# Reading a Two-Helix Binder on a Greasy, Acidic Surface

## The site and the starting interface

The target is a C2H2-type domain-containing protein, and the site on it poses a mixed chemical problem. Nonpolar residues (Met58, Ala65, Met70, Met76 and the exposed ring of Phe77) sit among acidic ones (Glu69, Glu74, Asp78, Asp79), with Arg72 in their midst. A binder has to cover the greasy parts without leaving charges poorly matched.

Target sequence: MLVKEIVPTEQVIDILCDVCGRSTKTNFGTNQYGSLSADFGYGSRHDGERYLVHLCEMCFFGTLATMREMHRGEHMFDDDYEAANPDTFGRDYSNREII

Starting binder sequence: SSRYERLLRRLQAEYLGVFEKAQEKLERTGDERVLRKLRSWLIRMGLRMARRRGLDDEEEFRRAFERVFGEAFASRDAFREAYRELRRRYQ

Backbone model:
Amino acid sequence: MLVKEIVPTEQVIDILCDVCGRSTKTNFGTNQYGSLSADFGYGSRHDGERYLVHLCEMCFFGTLATMREMHRGEHMFDDDYEAANPDTFGRDYSNREII
Amino acid sequence: SSRYERLLRRLQAEYLGVFEKAQEKLERTGDERVLRKLRSWLIRMGLRMARRRGLDDEEEFRRAFERVFGEAFASRDAFREAYRELRRRYQ
Repeated sequence: MLVKEIVPTEQVIDILCDVCGRSTKTNFGTNQYGSLSADFGYGSRHDGERYLVHLCEMCFFGTLATMREMHRGEHMFDDDYEAANPDTFGRDYSNREII
Repeated sequence: SSRYERLLRRLQAEYLGVFEKAQEKLERTGDERVLRKLRSWLIRMGLRMARRRGLDDEEEFRRAFERVFGEAFASRDAFREAYRELRRRYQ
């Protein structure tokens, strides 16, 4: 005789943007978002600290644009400066491993 | 002072290193295009910071920018004095 029980389990039902608070859910019910993460270890002032931020598309590309401006501020007065290309900055063209 | 002025003072403190790089290049080369480039960059970065804080009135931002920076970008000598004051304040 099988003895069964209903046990509640946590499930992710949505992903909200940590910047604007809006849902990242598409019209198809799937979530589309970027993320920013860190896992600091030995040698860091932040040893043992872990971070995960979710960003809707608007906030993600806004964050990339801010990073490009930070890069410009760091390098724009260097003698051989070349501005980061907004079409390629942060793009990953490598093939995704299939696991 | 306004929320926009406080934001611009924070921008000065956070990016003092960019001001330093501009001053060093300006003194080394005499190229006053450095001043136009720096001013343009500060406006772009400042507007981005303002929008993230819900401060989306561009006209108020530009008025605050003039109050905070004044004539700092008008000449090499004006910028040198402005940079010396920023360094004393924020080191």

Every structure and every binding outcome described here is computed; nothing has been measured.

The starting binder, a 91-residue minibinder, meets the target with its first two helices. On helix 1, Ala22 and Lys25 lie against target Phe77, Lys21 pairs with Glu74, and Arg28 pairs with Asp79. On helix 2, Val34 and Leu38 also cover Phe77, Trp41 spans Glu69, Arg72, Gly73 and Met76, and Arg44, Met45 and Arg48 continue along the target's helices. Each design below changes one or two binder residues of the working design, and the change is kept only if it is predicted to improve binding.

## The far end of helix 2

The first design carries p.Arg51Tyr + p.Arg52Phe, two neighbors on helix 2. It is predicted to improve binding, and it becomes the working design. Before, Arg51 has no lasting target contact and Arg52 only grazes Thr66. Now Tyr51 lightly touches the target's Met58 and Cys59, while Phe52 rests on Val19, Gly62 and Thr63. Aromatic rings probably suit this largely uncharged patch better than two arginines do, though the pair alone cannot show which ring matters more.

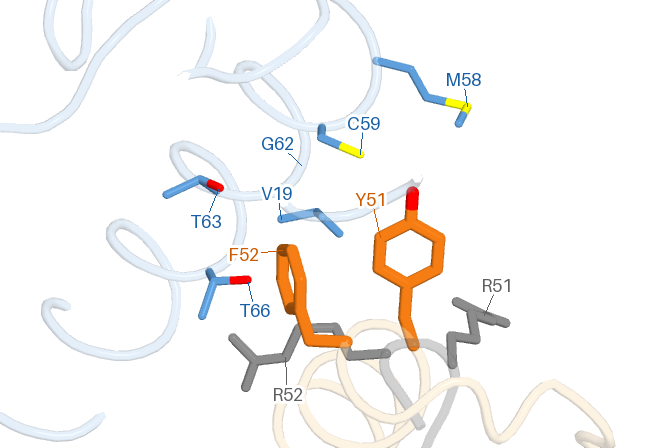
Close-up of p.Arg51Tyr + p.Arg52Phe, with the old side chains in gray, the new ones in orange and the target's Val19, Met58, Cys59, Gly62, Thr63 and Thr66 in blue. Throughout, dashed lines are the polar contacts of just the one model drawn; the discussion ignores those that don't recur across predictions.

Next comes p.Lys37Val + p.Arg48Thr, also on helix 2. The modelled interaction stays about as strong, so the working design is unchanged. Val37 now covers target Phe77, which Lys37 only brushes. Thr48 keeps contact with Thr66 but gives up Gly62, Ala65 and the side chain's hydrogen bonds to Thr66 and the Gly62 backbone. Elsewhere, Lys21 and Arg44 lose their salt bridges. Gains and losses may simply offset, and the pair does not separate them.

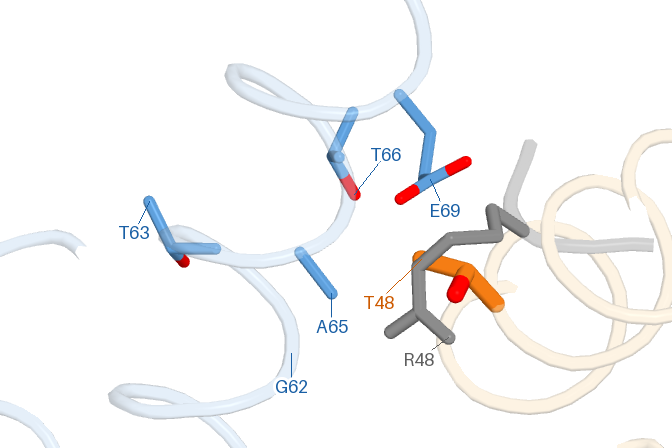
Close-up of p.Arg48Thr near the target's Gly62, Thr63, Ala65, Thr66 and Glu69.

The following design combines p.Ile43His + p.Phe52Leu. It is computed to be unfavorable and is set aside. Neither Ile43 nor His43 has a steady target contact. At position 52, however, the ring's contacts with Val19, Gly62 and Thr63 all vanish, and leucine replaces them with nothing lasting. Leucine is smaller than phenylalanine and has no ring, which may be why it fails to hold this patch, although a contribution from His43 cannot be excluded.

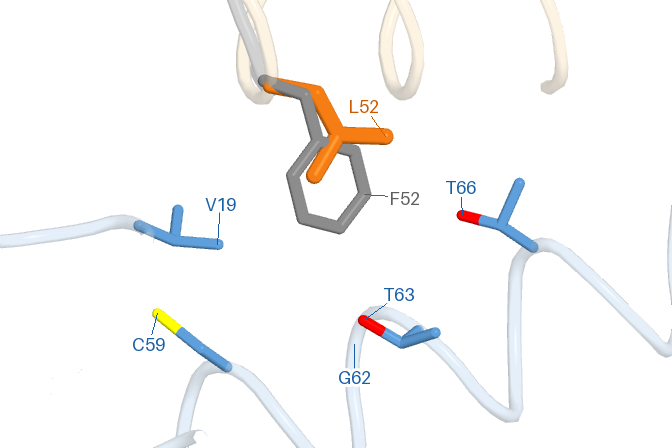
Close-up of p.Phe52Leu near the target's Val19, Cys59, Gly62, Thr63 and Thr66.

Position 52 changes again in p.Lys21Asn + p.Phe52Asn, which touches both helices. Binding is predicted to be severely impaired, and the working design stands. Lys21 had paired with target Glu74, hydrogen-bonded to that residue's backbone and lain against Phe77; Asn21 merely brushes both residues. Asn52 loses the whole patch that Phe52 covers. A positive charge and an aromatic ring disappear together, so the large loss cannot be assigned to either one here.

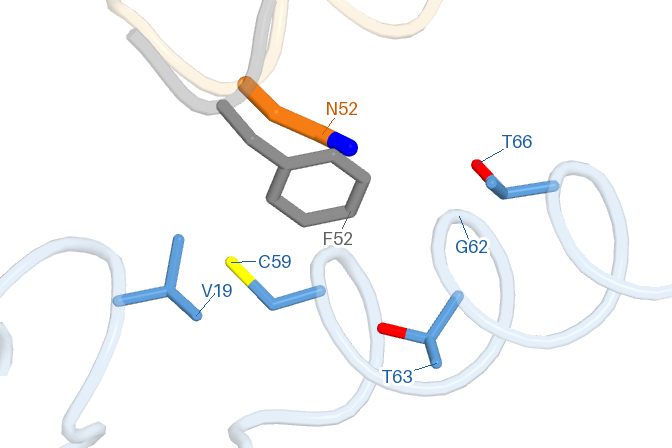
Close-up of p.Phe52Asn near the target's Val19, Cys59, Gly62, Thr63 and Thr66.

## The loop, the Phe77 face and position 52

The next design has p.Asp56Asn, in the loop after helix 2. The modelled interaction is essentially unchanged, and the replacement is not kept. Neither side chain has a steady contact with the target, so removing this charge probably has little to act on.

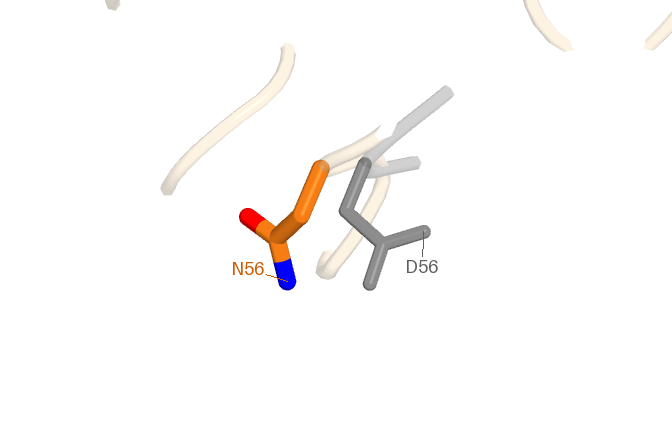
Close-up of p.Asp56Asn, where no target residue is close enough to be drawn.

On helix 2, p.Leu38Met follows. It is computed to be neutral, leaving the working design as it was. Leucine and methionine both lie against the target's Phe77; they are similar in size and both nonpolar, so the ring probably accepts either.

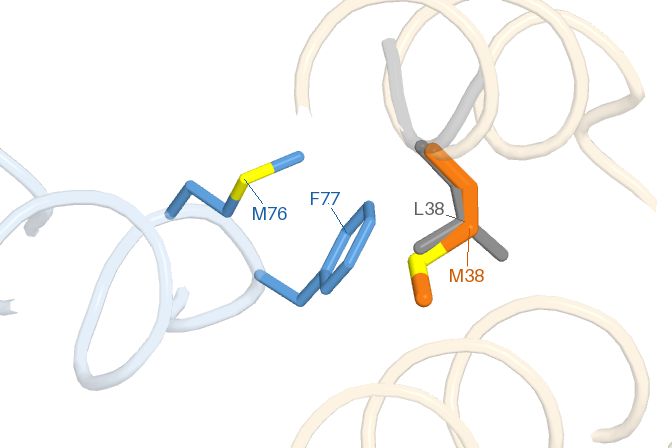
Close-up of p.Leu38Met near the target's Met76 and Phe77.

Then p.Phe52Asn is made by itself. The modelled interaction gets weaker, and Phe52 stays. This is the cleanest test of the position: the contacts with target Val19, Gly62 and Thr63 go, and no others are listed as changing. A small polar side chain likely cannot replace the ring's nonpolar surface. Since the loss is plain here but large when Lys21 is also replaced, Lys21 probably contributes too.

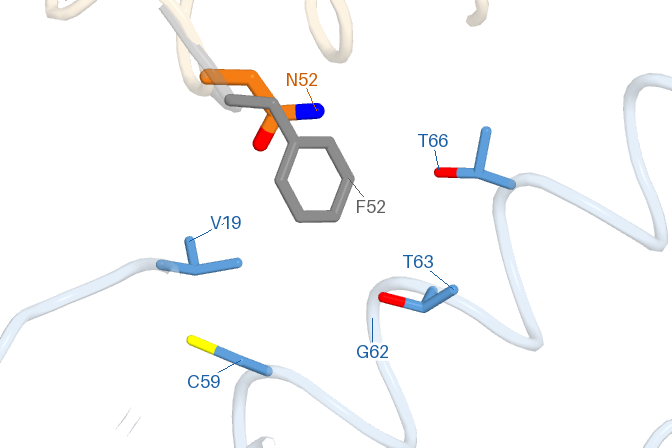
Close-up of p.Phe52Asn, made alone, near the target's Val19, Cys59, Gly62, Thr63 and Thr66.

## The charged rim

Attention moves to Glu69 with p.Arg44Val on helix 2. Predicted binding holds level, so the arginine remains. Val44 still lies against target Glu69 but loses the salt bridge to it. Arg44 also sits close to the target's Arg72, a like charge, so the benefit of the salt bridge may be largely cancelled.

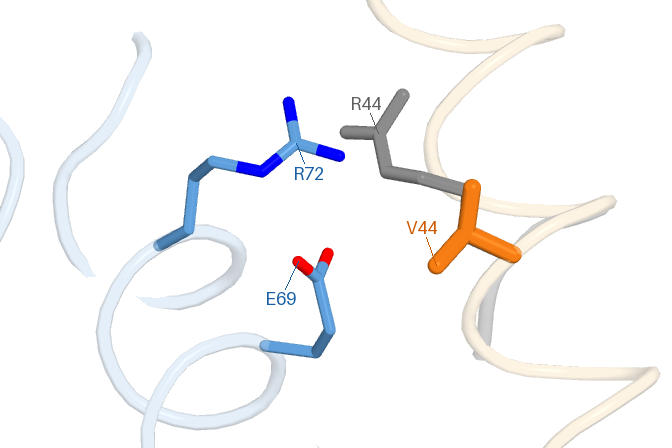
Close-up of p.Arg44Val near the target's Glu69 and Arg72.

On helix 1, the next design carries p.Tyr15Glu + p.Lys25Gln. It is predicted to impair binding and is not carried forward. Tyr15's light touch on target Met70 disappears. Gln25 stays against Phe77 and even gains a side-chain hydrogen bond to its backbone. Farther off, Arg28 loses its salt bridge with Asp79, and Arg48 its packing against Thr66. The new hydrogen bond evidently does not make up for the rest, but the contacts do not show which replacement costs more.

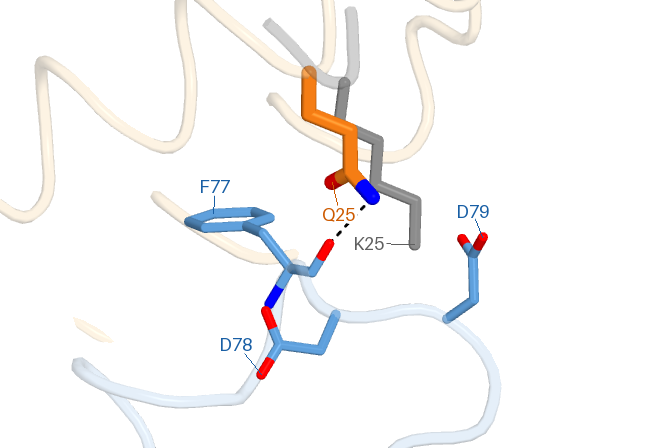
Close-up of p.Lys25Gln near the target's Phe77, Asp78 and Asp79.

Helix 2 changes at two places in p.Leu38Tyr + p.Phe52Arg. This pair is computed to be unfavorable, and the working design is retained. Tyr38 still covers target Phe77, and Lys37 joins it there. Arg52, by contrast, only skims Thr63 and Thr66, and Met45 leaves Thr66. Losing the ring at 52 is the likelier cause, as asparagine there is unfavorable by itself, but Tyr38 is not tested separately.

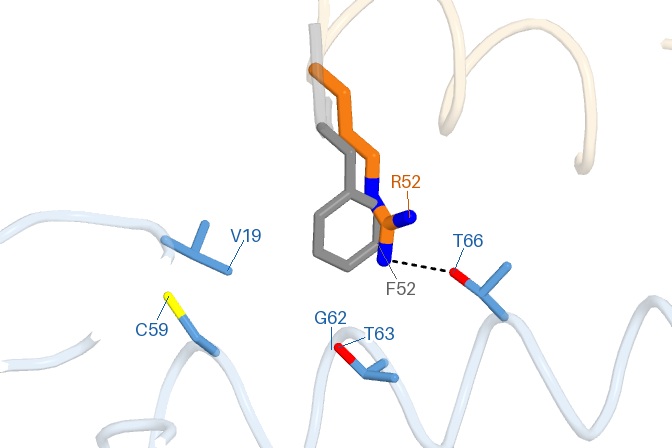
Close-up of p.Phe52Arg near the target's Val19, Cys59, Gly62, Thr63 and Thr66.

The rim is probed on both helices by p.Arg28Met + p.Arg44His. The two replacements together leave predicted binding about where it was, and neither is adopted. Met28 loses the salt bridge with target Asp79, and His44 loses the one with Glu69 while still resting against that residue. Lys25 now pairs with Asp79, which may compensate in part. Around Phe77 the contacts reshuffle: Lys37 arrives as Lys21 and Leu38 depart.

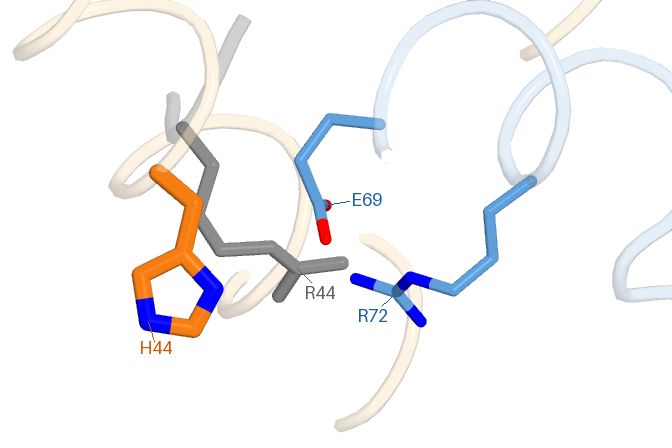
Close-up of p.Arg44His near the target's Glu69 and Arg72.

## The middle of helix 2

Position 48 returns with p.Arg48Leu alone. The modelled interaction gets much stronger, and this becomes the new working design. Arg48 had hydrogen-bonded to target Thr66 and to the backbone of Gly62; Leu48 gives up both bonds and instead lies against Gly62, Ala65 and Glu69. Trp41 gains a hydrogen bond to the Glu69 side chain, and Tyr51 settles more firmly on Met58. A nonpolar side chain probably suits Gly62 and Ala65 better than a charged one. Threonine, tried earlier, is smaller and reaches neither.

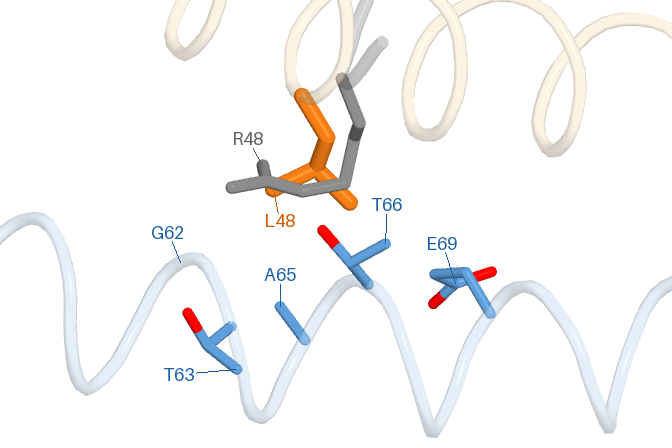
Close-up of p.Arg48Leu near the target's Gly62, Thr63, Ala65, Thr66 and Glu69.

With Leu48 in place, p.Lys37Ser is tried. It is computed to make no real difference, so Lys37 stays. Both side chains only skim the target's Met76 and Phe77, which fits a position at the margin of the interface.

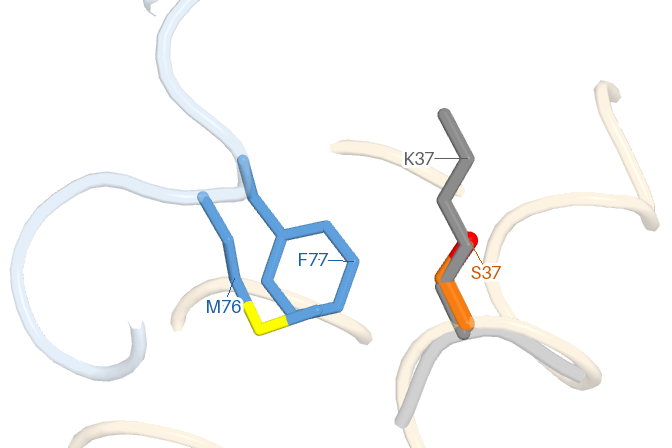
Close-up of p.Lys37Ser near the target's Met76 and Phe77.

The next replacement is p.Trp41Asn, at the center of helix 2's contact surface. It is predicted to impair binding, and the tryptophan remains. Asn41 retains the hydrogen bonds to both the backbone and side chain of target Glu69, yet of Trp41's packing it keeps only Met76, losing Glu69, Arg72 and Gly73. Because the hydrogen bonds survive, the missing aromatic surface is the likelier reason.

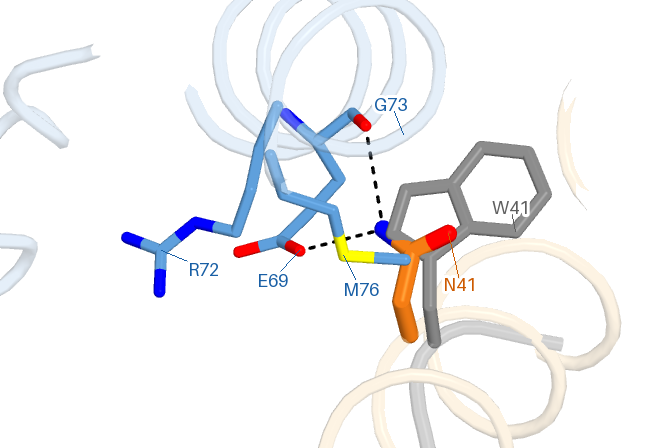
Close-up of p.Trp41Asn near the target's Glu69, Arg72, Gly73 and Met76.

Both aromatic residues near the end of the helix are then exchanged in p.Tyr51Arg + p.Phe52Arg, which brings back the starting residues beside Leu48. The modelled interaction gets weaker, and the rings are kept. Tyr51 had covered target Met58 and Cys59, and Phe52 had covered Val19, Cys59 and Gly62; Arg51 holds nothing steadily and Arg52 just grazes Thr66. Leu48 also loses Gly62. Again, arginine seems a poor match for this weakly polar patch, though the pair does not divide the effect.

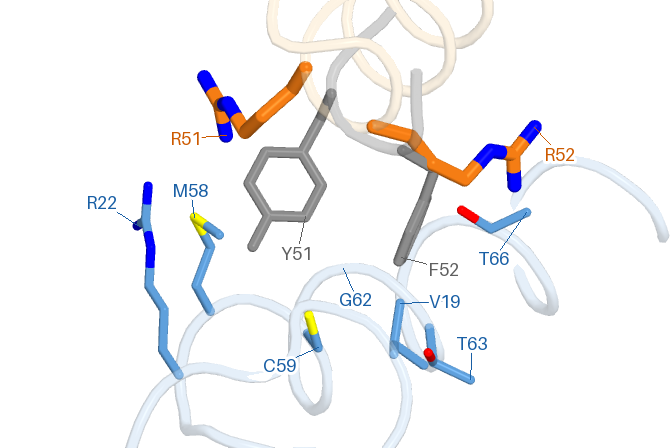
Close-up of p.Tyr51Arg + p.Phe52Arg near the target's Val19, Arg22, Met58, Cys59, Gly62, Thr63 and Thr66.

## Around Asp79, Met70 and Phe77

On helix 1 comes p.Arg28Leu. Predicted binding barely moves, and the working design keeps its arginine. The salt bridge with target Asp79 is gone, Lys21 loses its hydrogen bond to the Glu74 backbone, and Lys21 and Leu38 both leave Phe77. The contacts alone would suggest a loss, and they do not explain why none is predicted.

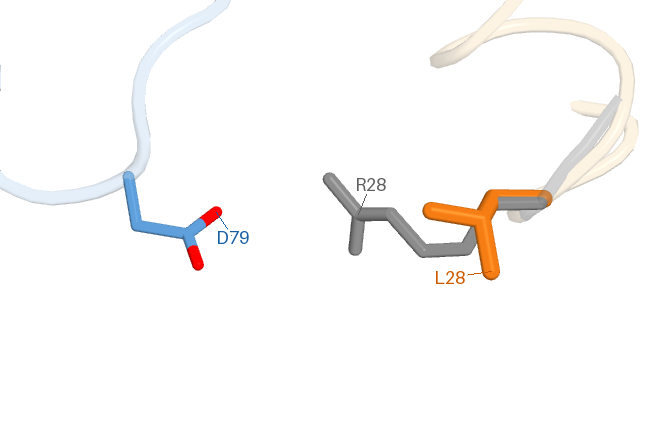
Close-up of p.Arg28Leu near the target's Asp79.

On helix 2, p.Met45Trp is next. This one is computed to be unfavorable, and Met45 stays. Trp45 touches more of the target than methionine does, adding Thr66 and Glu69 to Met70. Meanwhile Val18 loses Gly73, and Trp41 loses its packing against Glu69 and its hydrogen bond to that side chain. The larger ring system may gain its own contacts by disturbing its neighbors.

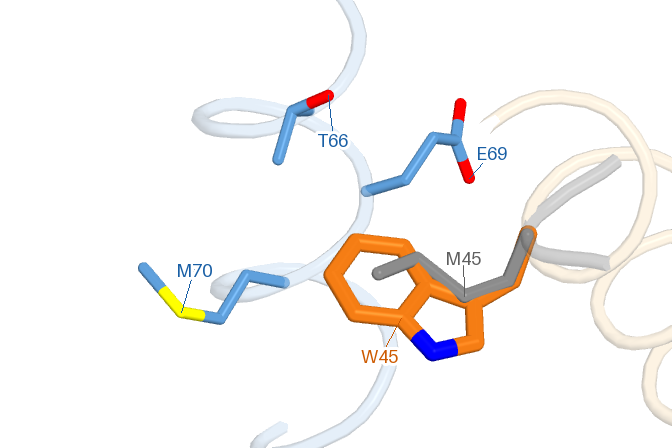
Close-up of p.Met45Trp near the target's Thr66, Glu69 and Met70.

At the start of helix 2, the replacement is p.Val34Tyr. The modelled interaction remains about the same, so valine is kept. Either side chain lies against the target's Phe77, and Lys25 gains a hydrogen bond to that residue's backbone. The ring apparently accepts a small nonpolar partner or an aromatic one here.

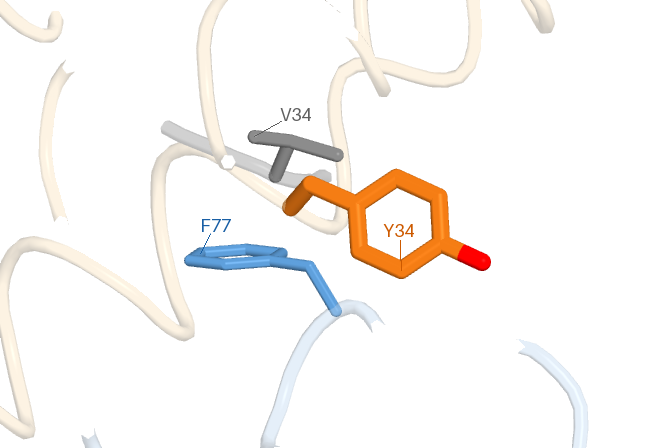
Close-up of p.Val34Tyr near the target's Phe77.

Across from it on helix 1 is p.Ala22Arg. Binding is predicted to be severely impaired, and Ala22 remains. The alanine lies directly against target Phe77; with arginine, the model no longer settles on a credible placement of the binder. A long, charged side chain probably does not fit where a small nonpolar one sits so close.

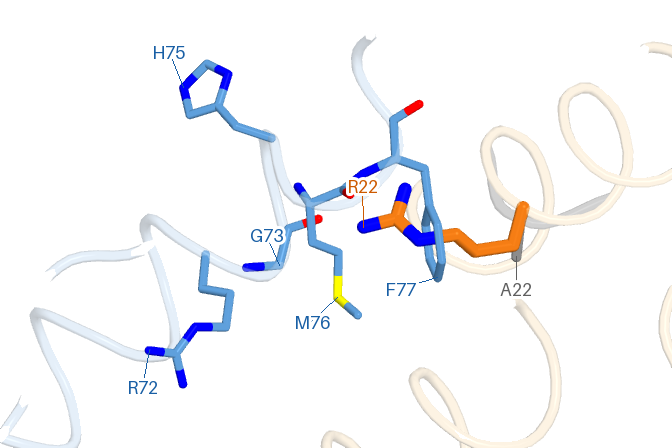
Close-up of p.Ala22Arg, laid onto the earlier design's pose, near the target's Arg72, Gly73, His75, Met76 and Phe77.

## The complete interface

The best design overall is the starting binder with p.Arg48Leu + p.Arg51Tyr + p.Arg52Phe. It is predicted to bind far better than the start, through a confidently modelled interface.

Final binder sequence: SSRYERLLRRLQAEYLGVFEKAQEKLERTGDERVLRKLRSWLIRMGLLMAYFRGLDDEEEFRRAFERVFGEAFASRDAFREAYRELRRRYQ

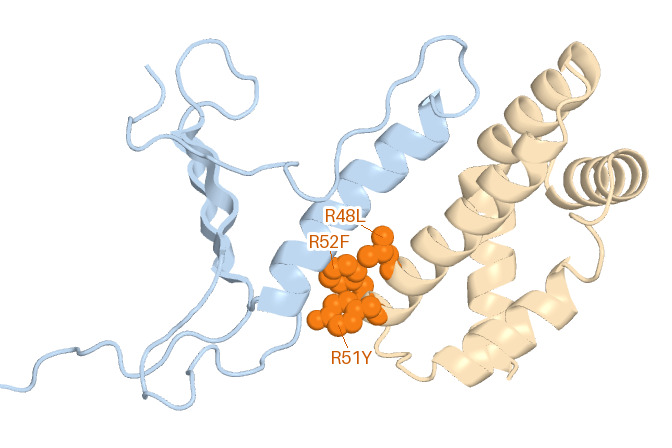
The whole final complex, with the target in pale blue, the binder in pale orange and the side chains that differ from the start as orange spheres.

## What this target wants from a binder

The predictions favor a nonpolar strip along helix 2. Position 52 calls for phenylalanine: asparagine alone is unfavorable, and leucine and arginine fare badly in pairs. Tyrosine at 51 looks useful beside it, but is never tested apart from changes at 52. Position 48 favors leucine over arginine, position 41 favors tryptophan over asparagine, and position 45 favors methionine over the bulkier tryptophan.

Target Phe77 wants close nonpolar cover. Position 22 should stay small, while 34 accepts valine or tyrosine and 38 accepts leucine or methionine. Lysine at 21, facing Glu74, is probably worth keeping, though it is replaced only alongside Phe52. The salt bridges from 28 and 44 appear dispensable, and position 37 is tolerant.

What the predictions advise against is charge or small polar groups on the Val19–Gly62 patch, bulk at 22 or 45, and trading tryptophan's broad surface at 41 for hydrogen bonds alone.